Engineer: How does a small helical binder hold a surface where charged side chains and exposed backbone lie among hydrophobic patches? That is the problem at this site on 5-formyltetrahydrofolate cyclo-ligase from Pseudogracilibacillus auburnensis.

The target sequence is: MVNKADLREKMITQLKQLDPEVKNAVELRFFAHLISSSLWKNATVIGTTISQKMEWDTKRLIRQAWKEGKTIVIPKCNNKKKLLTFYKITSEKDLSIGYANIKEPRVDVTEKVDKESIDLLLVPGIVFDAYGFRIGFGGGYYDRFLRTFQQPTISLVSKMQLMDQIPTEEYDIPVQFIITEDGCKEVDNRTS

The 64-residue starting minibinder is: MDEEDFEMFEELLKNLQEARSNAEKAIESGASSYTRHKRFRGLRGAQHDLEEFLEEMAEKARRQ

This is the structural model for those sequences.
Amino acid sequence: MVNKADLREKMITQLKQLDPEVKNAVELRFFAHLISSSLWKNATVIGTTISQKMEWDTKRLIRQAWKEGKTIVIPKCNNKKKLLTFYKITSEKDLSIGYANIKEPRVDVTEKVDKESIDLLLVPGIVFDAYGFRIGFGGGYYDRFLRTFQQPTISLVSKMQLMDQIPTEEYDIPVQFIITEDGCKEVDNRTS
Amino acid sequence: MDEEDFEMFEELLKNLQEARSNAEKAIESGASSYTRHKRFRGLRGAQHDLEEFLEEMAEKARRQ
Repeated sequence: MVNKADLREKMITQLKQLDPEVKNAVELRFFAHLISSSLWKNATVIGTTISQKMEWDTKRLIRQAWKEGKTIVIPKCNNKKKLLTFYKITSEKDLSIGYANIKEPRVDVTEKVDKESIDLLLVPGIVFDAYGFRIGFGGGYYDRFLRTFQQPTISLVSKMQLMDQIPTEEYDIPVQFIITEDGCKEVDNRTS
Repeated sequence: MDEEDFEMFEELLKNLQEARSNAEKAIESGASSYTRHKRFRGLRGAQHDLEEFLEEMAEKARRQ
């Protein structure tokens, strides 16, 4: 079985090489599928990330959420405790450059939001399988956060990122829903 | 163990207690297969996190 690091490296390379026009077309499909879903329609507080270069752009969905009067919360990593804490943002001025050159909430001017208040969580990842397991960027921050998170989780996953099955540990937490170019679907159950 | 270590221990223990409660509630309520499976993995993860922390504390003590 190919190890997680090899799968991650190969997929990052492919994502970085994606034609910008193809990437934008995929992102528009994700956006359309997301905002038309019942998960989006029923959510008032949405947790998501601020995307980086090869990641799927989240700015369009964030702006749409604000237009609809929804609340967007963005995570900040606590490296020392290896925890994710989410903060409400109302504009890009609420962000700063933080750990690993990643945009994060300015904690001095933003409101912390409890995980129980997040109605829908977009979970980032690099490689996924049909069961909702993922290989992330490392560190395990989302897996730790998800151990007690009880609301719906969803990931934006191009078919190029989707494998039949990936290596997993017994304590990895699968996302519940995946949006691909073709639509939104609930993941299959895996009993092992 | 310093003050930060105690704070981390308390947080991990709280997470374990919460993960256990969530798993028990899923069984009692007849939650979906997805929910029961996810919460069981959450409980295993919280147990793993605490075990890892305790191993780190034991290693730290040996270096004193």

Analyst: None of these binders has been made or assayed, so structures and binding effects alike are predictions.

Engineer: Sort the binder mutant M8Y+Y34F: stronger, weaker or no change?

Analyst: Predicted stronger, and it becomes the working design. On helix 1, Y8 keeps methionine's contact with target K81, adds a hydrogen bond to its backbone and reaches L83. On helix 2, F34 gives up hydrogen bonds to the target backbone but rests against P174, Q176 and V187. Binder E7 loses its salt bridge to K81. Better packing may outweigh these losses, though neither mutation is isolated.

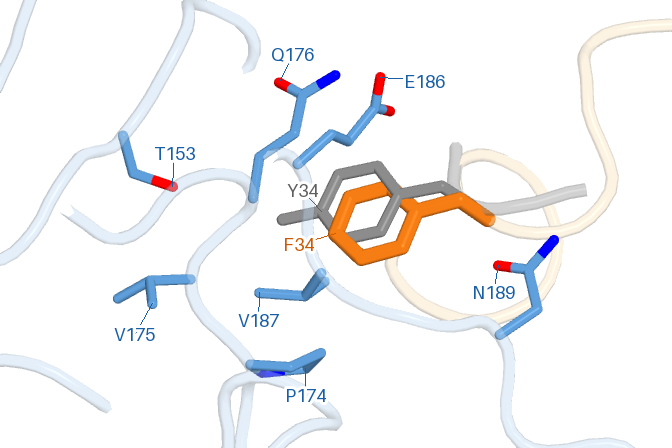
Y34F near target P174, Q176 and V187, with the old side chain gray, the new one orange and target residues blue. In every panel, a dashed line is a polar contact in that particular model; the description keeps to bonds found in a majority of the models.

Engineer: Relative to the working design, is A46S+H48K tighter or looser?

Analyst: Neither; predicted affinity is about the same, so it is set aside. Serine, like alanine, only grazes target R147, and lysine takes over histidine's contact with target Y171. Binder E4 gains a salt bridge to target K80, without evident benefit.

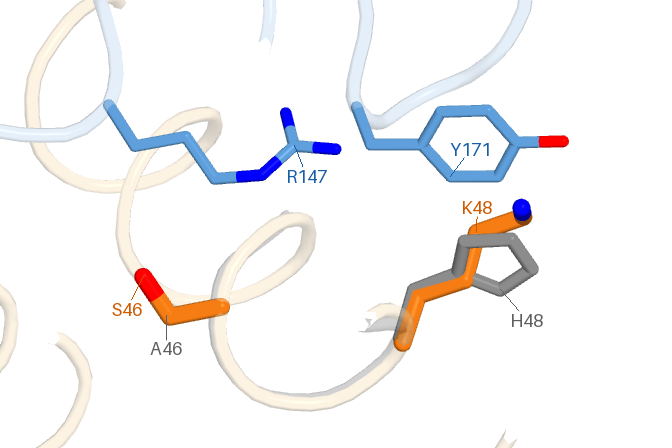
H48K and A46S beside target R147 and Y171.

Engineer: Is F34L+R41P a weaker or stronger partner?

Analyst: Far weaker in prediction, and it is dropped. No reliable bound arrangement emerges. Proline probably disrupts helix 2 while removing arginine's contact with target F133 and its hydrogen bonds to the backbone of E169, E170 and D172. Leucine may also cover the F34 patch less well.

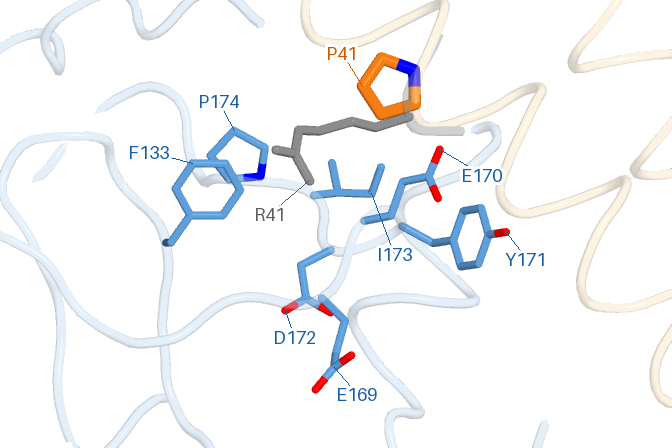
R41P with target F133 and the loop from E169 to P174.

Engineer: I only have budget for improved binding. Does R39K+E52A qualify?

Analyst: It doesn't; predicted binding falls sharply. K39 loses arginine's hydrogen bond to target Q150, and A52 loses glutamate's salt bridge to target R144. Either loss could contribute, but their effects cannot be separated.

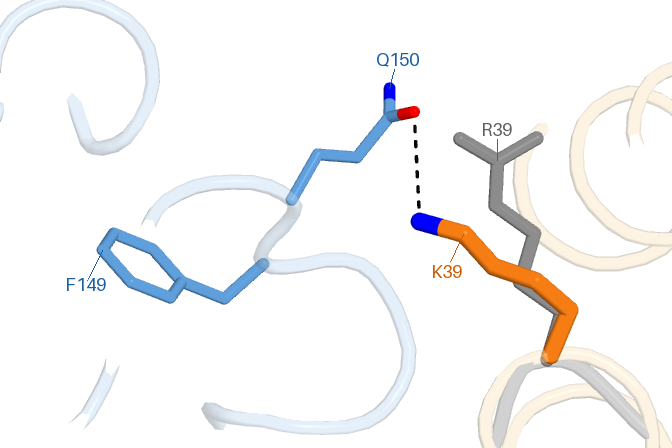
R39K beside target F149 and Q150.

Engineer: Where does E4N+F53L belong: stronger, weaker or unchanged?

Analyst: Essentially unchanged in prediction, so the working design stays. Binder position 4 only brushes target K80 and K81 with either side chain, and position 53 has no lasting target contact before or after.

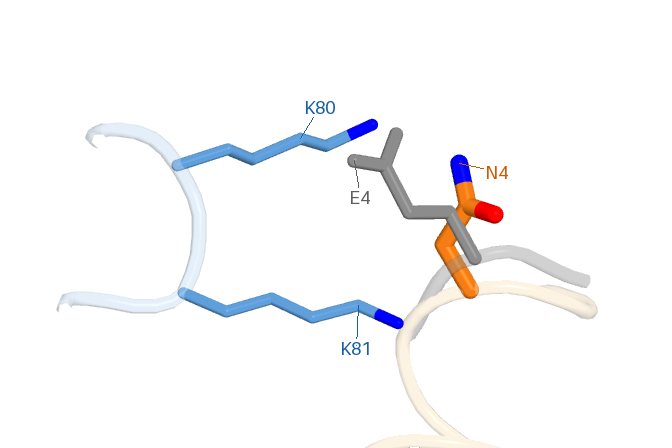
E4N near target K80 and K81.

Engineer: Does Y8L+A19Q+H48M bind more tightly or more loosely?

Analyst: Far more loosely, by prediction, and it is discarded. It removes the rings lying against target K81, L83 and Y171, and puts a longer polar side chain beside target R147 and T148. The mutant cannot be placed with confidence, so the cause remains uncertain.

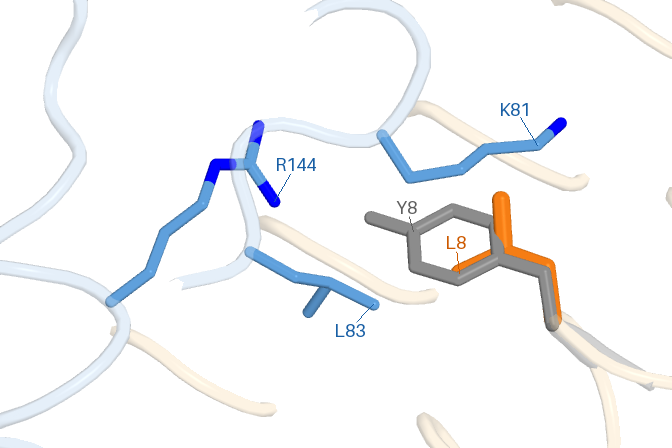
Y8L, laid onto the earlier design's pose, near target K81, L83 and R144.

Engineer: Would Y8D+G45W make a weaker or stronger partner?

Analyst: A much weaker one is predicted, with no dependable pose, so it is not kept. The backbone of binder G45 hydrogen-bonds to target R147, and so close an approach probably leaves no room for tryptophan. Aspartate also lacks the ring that Y8 lays against the target.

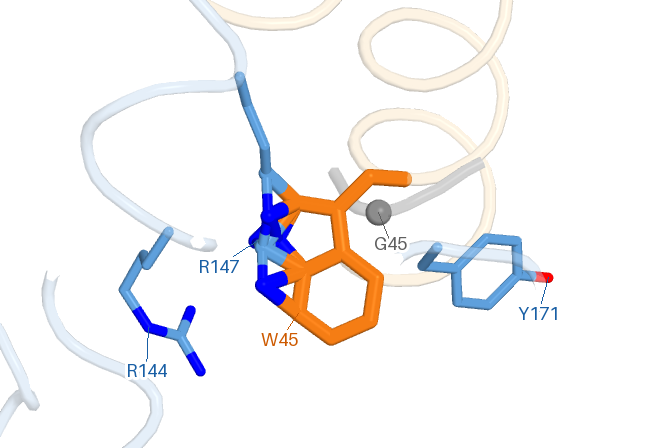
G45W among target R144, R147 and Y171.

Engineer: Does A19V+N22L earn a place in my budget?

Analyst: It does; predicted binding rises, and both mutations carry forward. V19 rests on target R147, which alanine hardly reaches, and L22 covers target T148 as well as Q150. These helix 1 residues plausibly bury the nonpolar portions of polar side chains. Elsewhere, binder N15 bonds to R147 and E4 pairs with K80, while binder R39 trades Q150 for the R147 backbone and E52 loses its salt bridge.

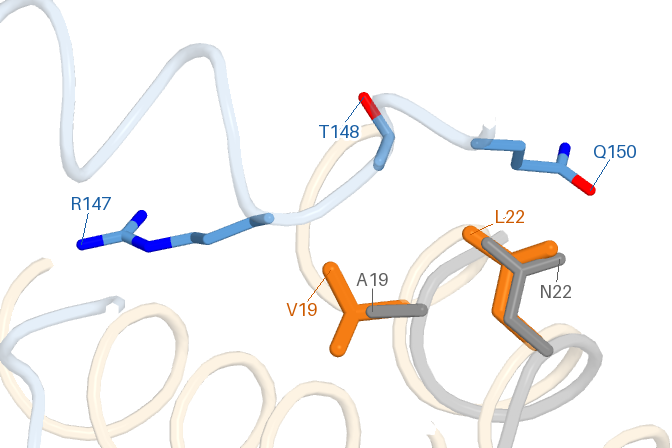
N22L and A19V beside target R147, T148 and Q150.

Engineer: Which bin takes N15G+L22F+R44Y: stronger, weaker or no change?

Analyst: Predicted weaker, so it is left behind. G15 loses the hydrogen bond to target R147, and glycine may loosen the helix. Y44 touches target E170 and Y171 but cannot replace arginine's salt bridge to E170. F22 meets the same residues as leucine.

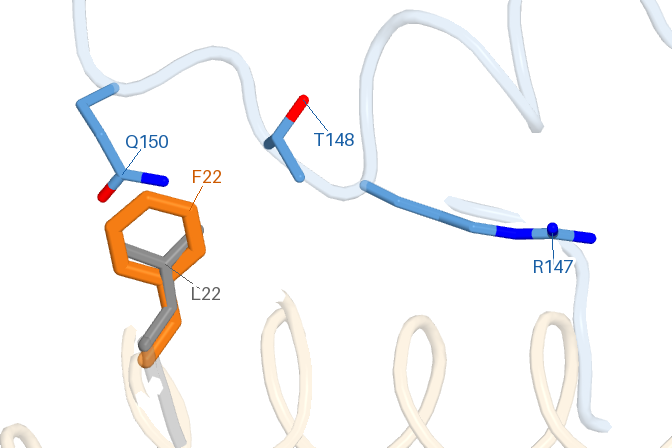
L22F with target R147, T148 and Q150.

Engineer: Is F34Y+K38R+G42P tighter or looser than the working design?

Analyst: Much looser in prediction, and it is dropped. Without a trustworthy pose, the new contacts are unknown. Proline within helix 2, where glycine sits near target R147 and I173, is a plausible cause. Tyrosine at 34 seems less likely, since the starting design accommodates it.

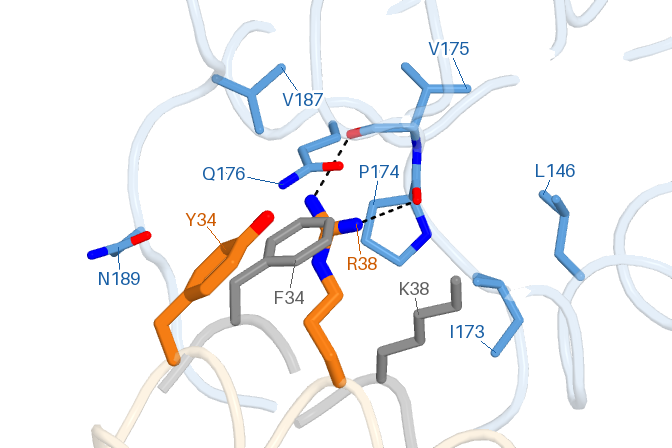
F34Y and K38R near target L146, I173, P174 and V187.

Engineer: As a partner, is V19Q+F34T+R44V weaker or stronger?

Analyst: Far weaker, the prediction suggests, so the working design stands. Again no bound arrangement is convincing. The mutant removes the valine on target R147, the ring on the P174 to Q176 stretch and the charge paired with target E170, possibly weakening several anchors together.

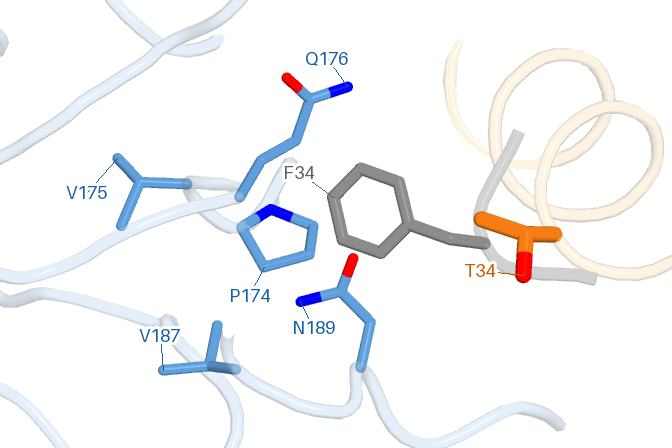
F34T beside target P174, V175, Q176 and V187.

Engineer: Does E11I+R41L qualify as an improvement worth paying for?

Analyst: It doesn't; predicted binding is flat. I11 adds target K81 to glutamate's contact with L83. L41 keeps target F133 but loses arginine's backbone hydrogen bonds, while removing a positive charge near target R190. Gains and losses may cancel.

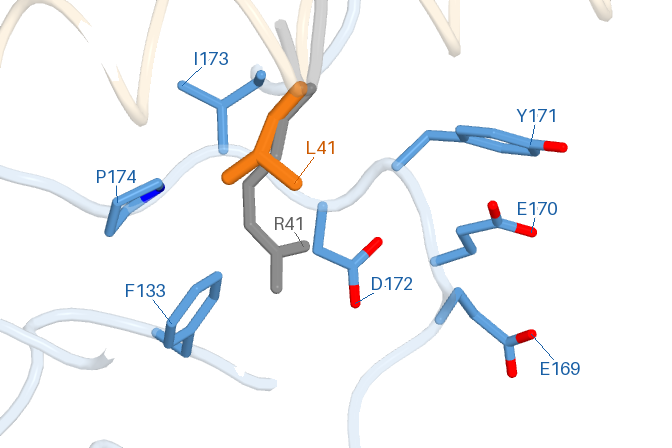
R41L with target F133, E169, E170 and D172.

Engineer: Sort E11L+A46S: stronger, weaker or no change?

Analyst: Predicted stronger, giving a new working design. L11 lies against both K81 and L83 of the target, while S46 still only skims R147 and binder N15 loses its bond there. The contacts point to leucine's nonpolar surface, but no mutant isolates it.

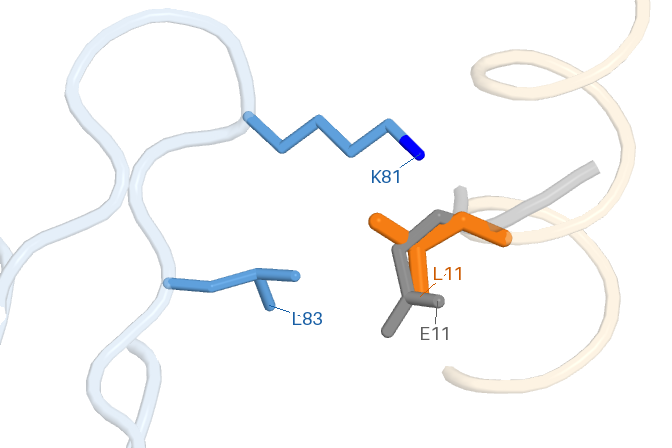
E11L beside target K81 and L83.

Engineer: Against that design, is R39Y+F40A+H48K tighter or looser?

Analyst: Tighter in prediction, and all three mutations are kept. Y39 loses arginine's hydrogen bonds to the target backbone at R147 and F149, position 40 makes no steady contact either way, and K48 stays on target Y171. Binder S46 gains a hydrogen bond to R147, which may help, but the contacts don't fully explain the gain.

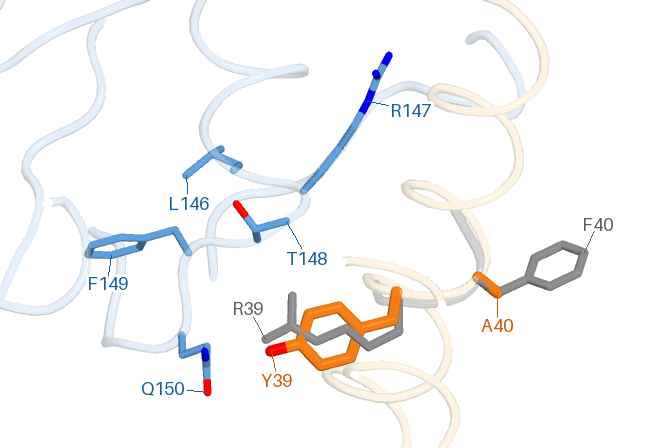
R39Y and F40A near target L146 through Q150.

Engineer: Is S33T+K38R a weaker or stronger partner?

Analyst: Apparently neither, by prediction, so it is not adopted. T33 reaches target N189, unlike serine. R38 keeps lysine's contacts with target F149 and I173 and adds a hydrogen bond to the L146 backbone. Losing the bond from binder S46 to R147 may offset these additions.

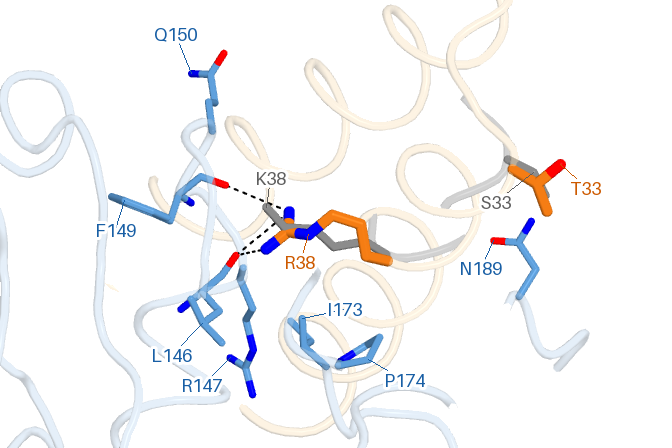
K38R and S33T with target L146, F149, I173 and N189.

Engineer: On the same budget, does V19A+Y39R qualify?

Analyst: It doesn't; predicted binding drops steeply. R39 regains its bonds to the target backbone, yet A19 loses valine's contact with R147, and binder S46 loses its bond there. Contact around R147 may matter more than the recovered bonds, although the two mutations cannot be judged separately.

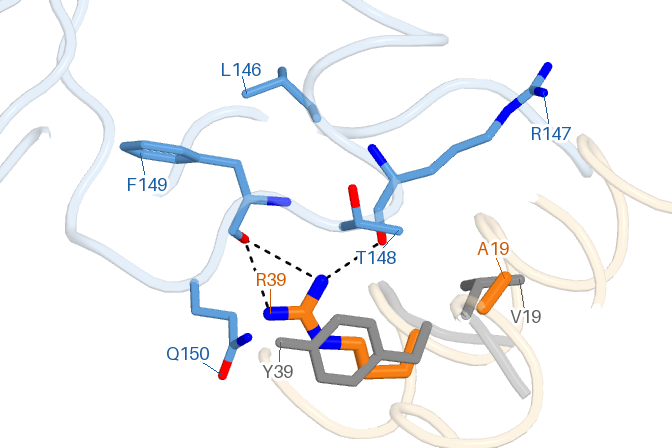
Y39R and V19A near target R147, T148, F149 and Q150.

Engineer: Which design comes out best overall?

Analyst: The one carrying M8Y+E11L+A19V+N22L+Y34F+R39Y+F40A+A46S+H48K. It is predicted to bind far better than the start, with a confidently modelled interface.

Its sequence is: MDEEDFEYFELLLKNLQEVRSLAEKAIESGASSFTRHKYARGLRGSQKDLEEFLEEMAEKARRQ

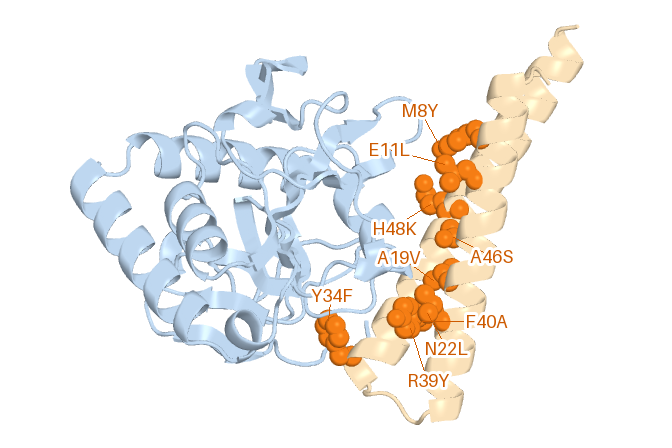
The final complex, with the target pale blue, the binder pale orange and side chains that differ from the start as orange spheres.

Engineer: What does this target want from a binder?

Analyst: On helix 1, the predictions favor aromatic or aliphatic side chains: Y8 and L11 against the target's K81 and L83 patch, and V19 and L22 across target R147, T148 and Q150.

On helix 2, they favor an aromatic F34 against target P174 through Q176 and V187, followed by polar partners. Binder K38 and R41 bond to the target backbone, R44 pairs with target E170, and D49 pairs with target R144 and R147. Small G45 and S46 hydrogen-bond to R147, and K48 lies on target Y171.

The predictions disfavor proline in helix 2, bulk at 45, and losing the rings at 8 and 34, the valine at 19 or the charge at 44. Each of those warnings is inferred from mutations made in combination.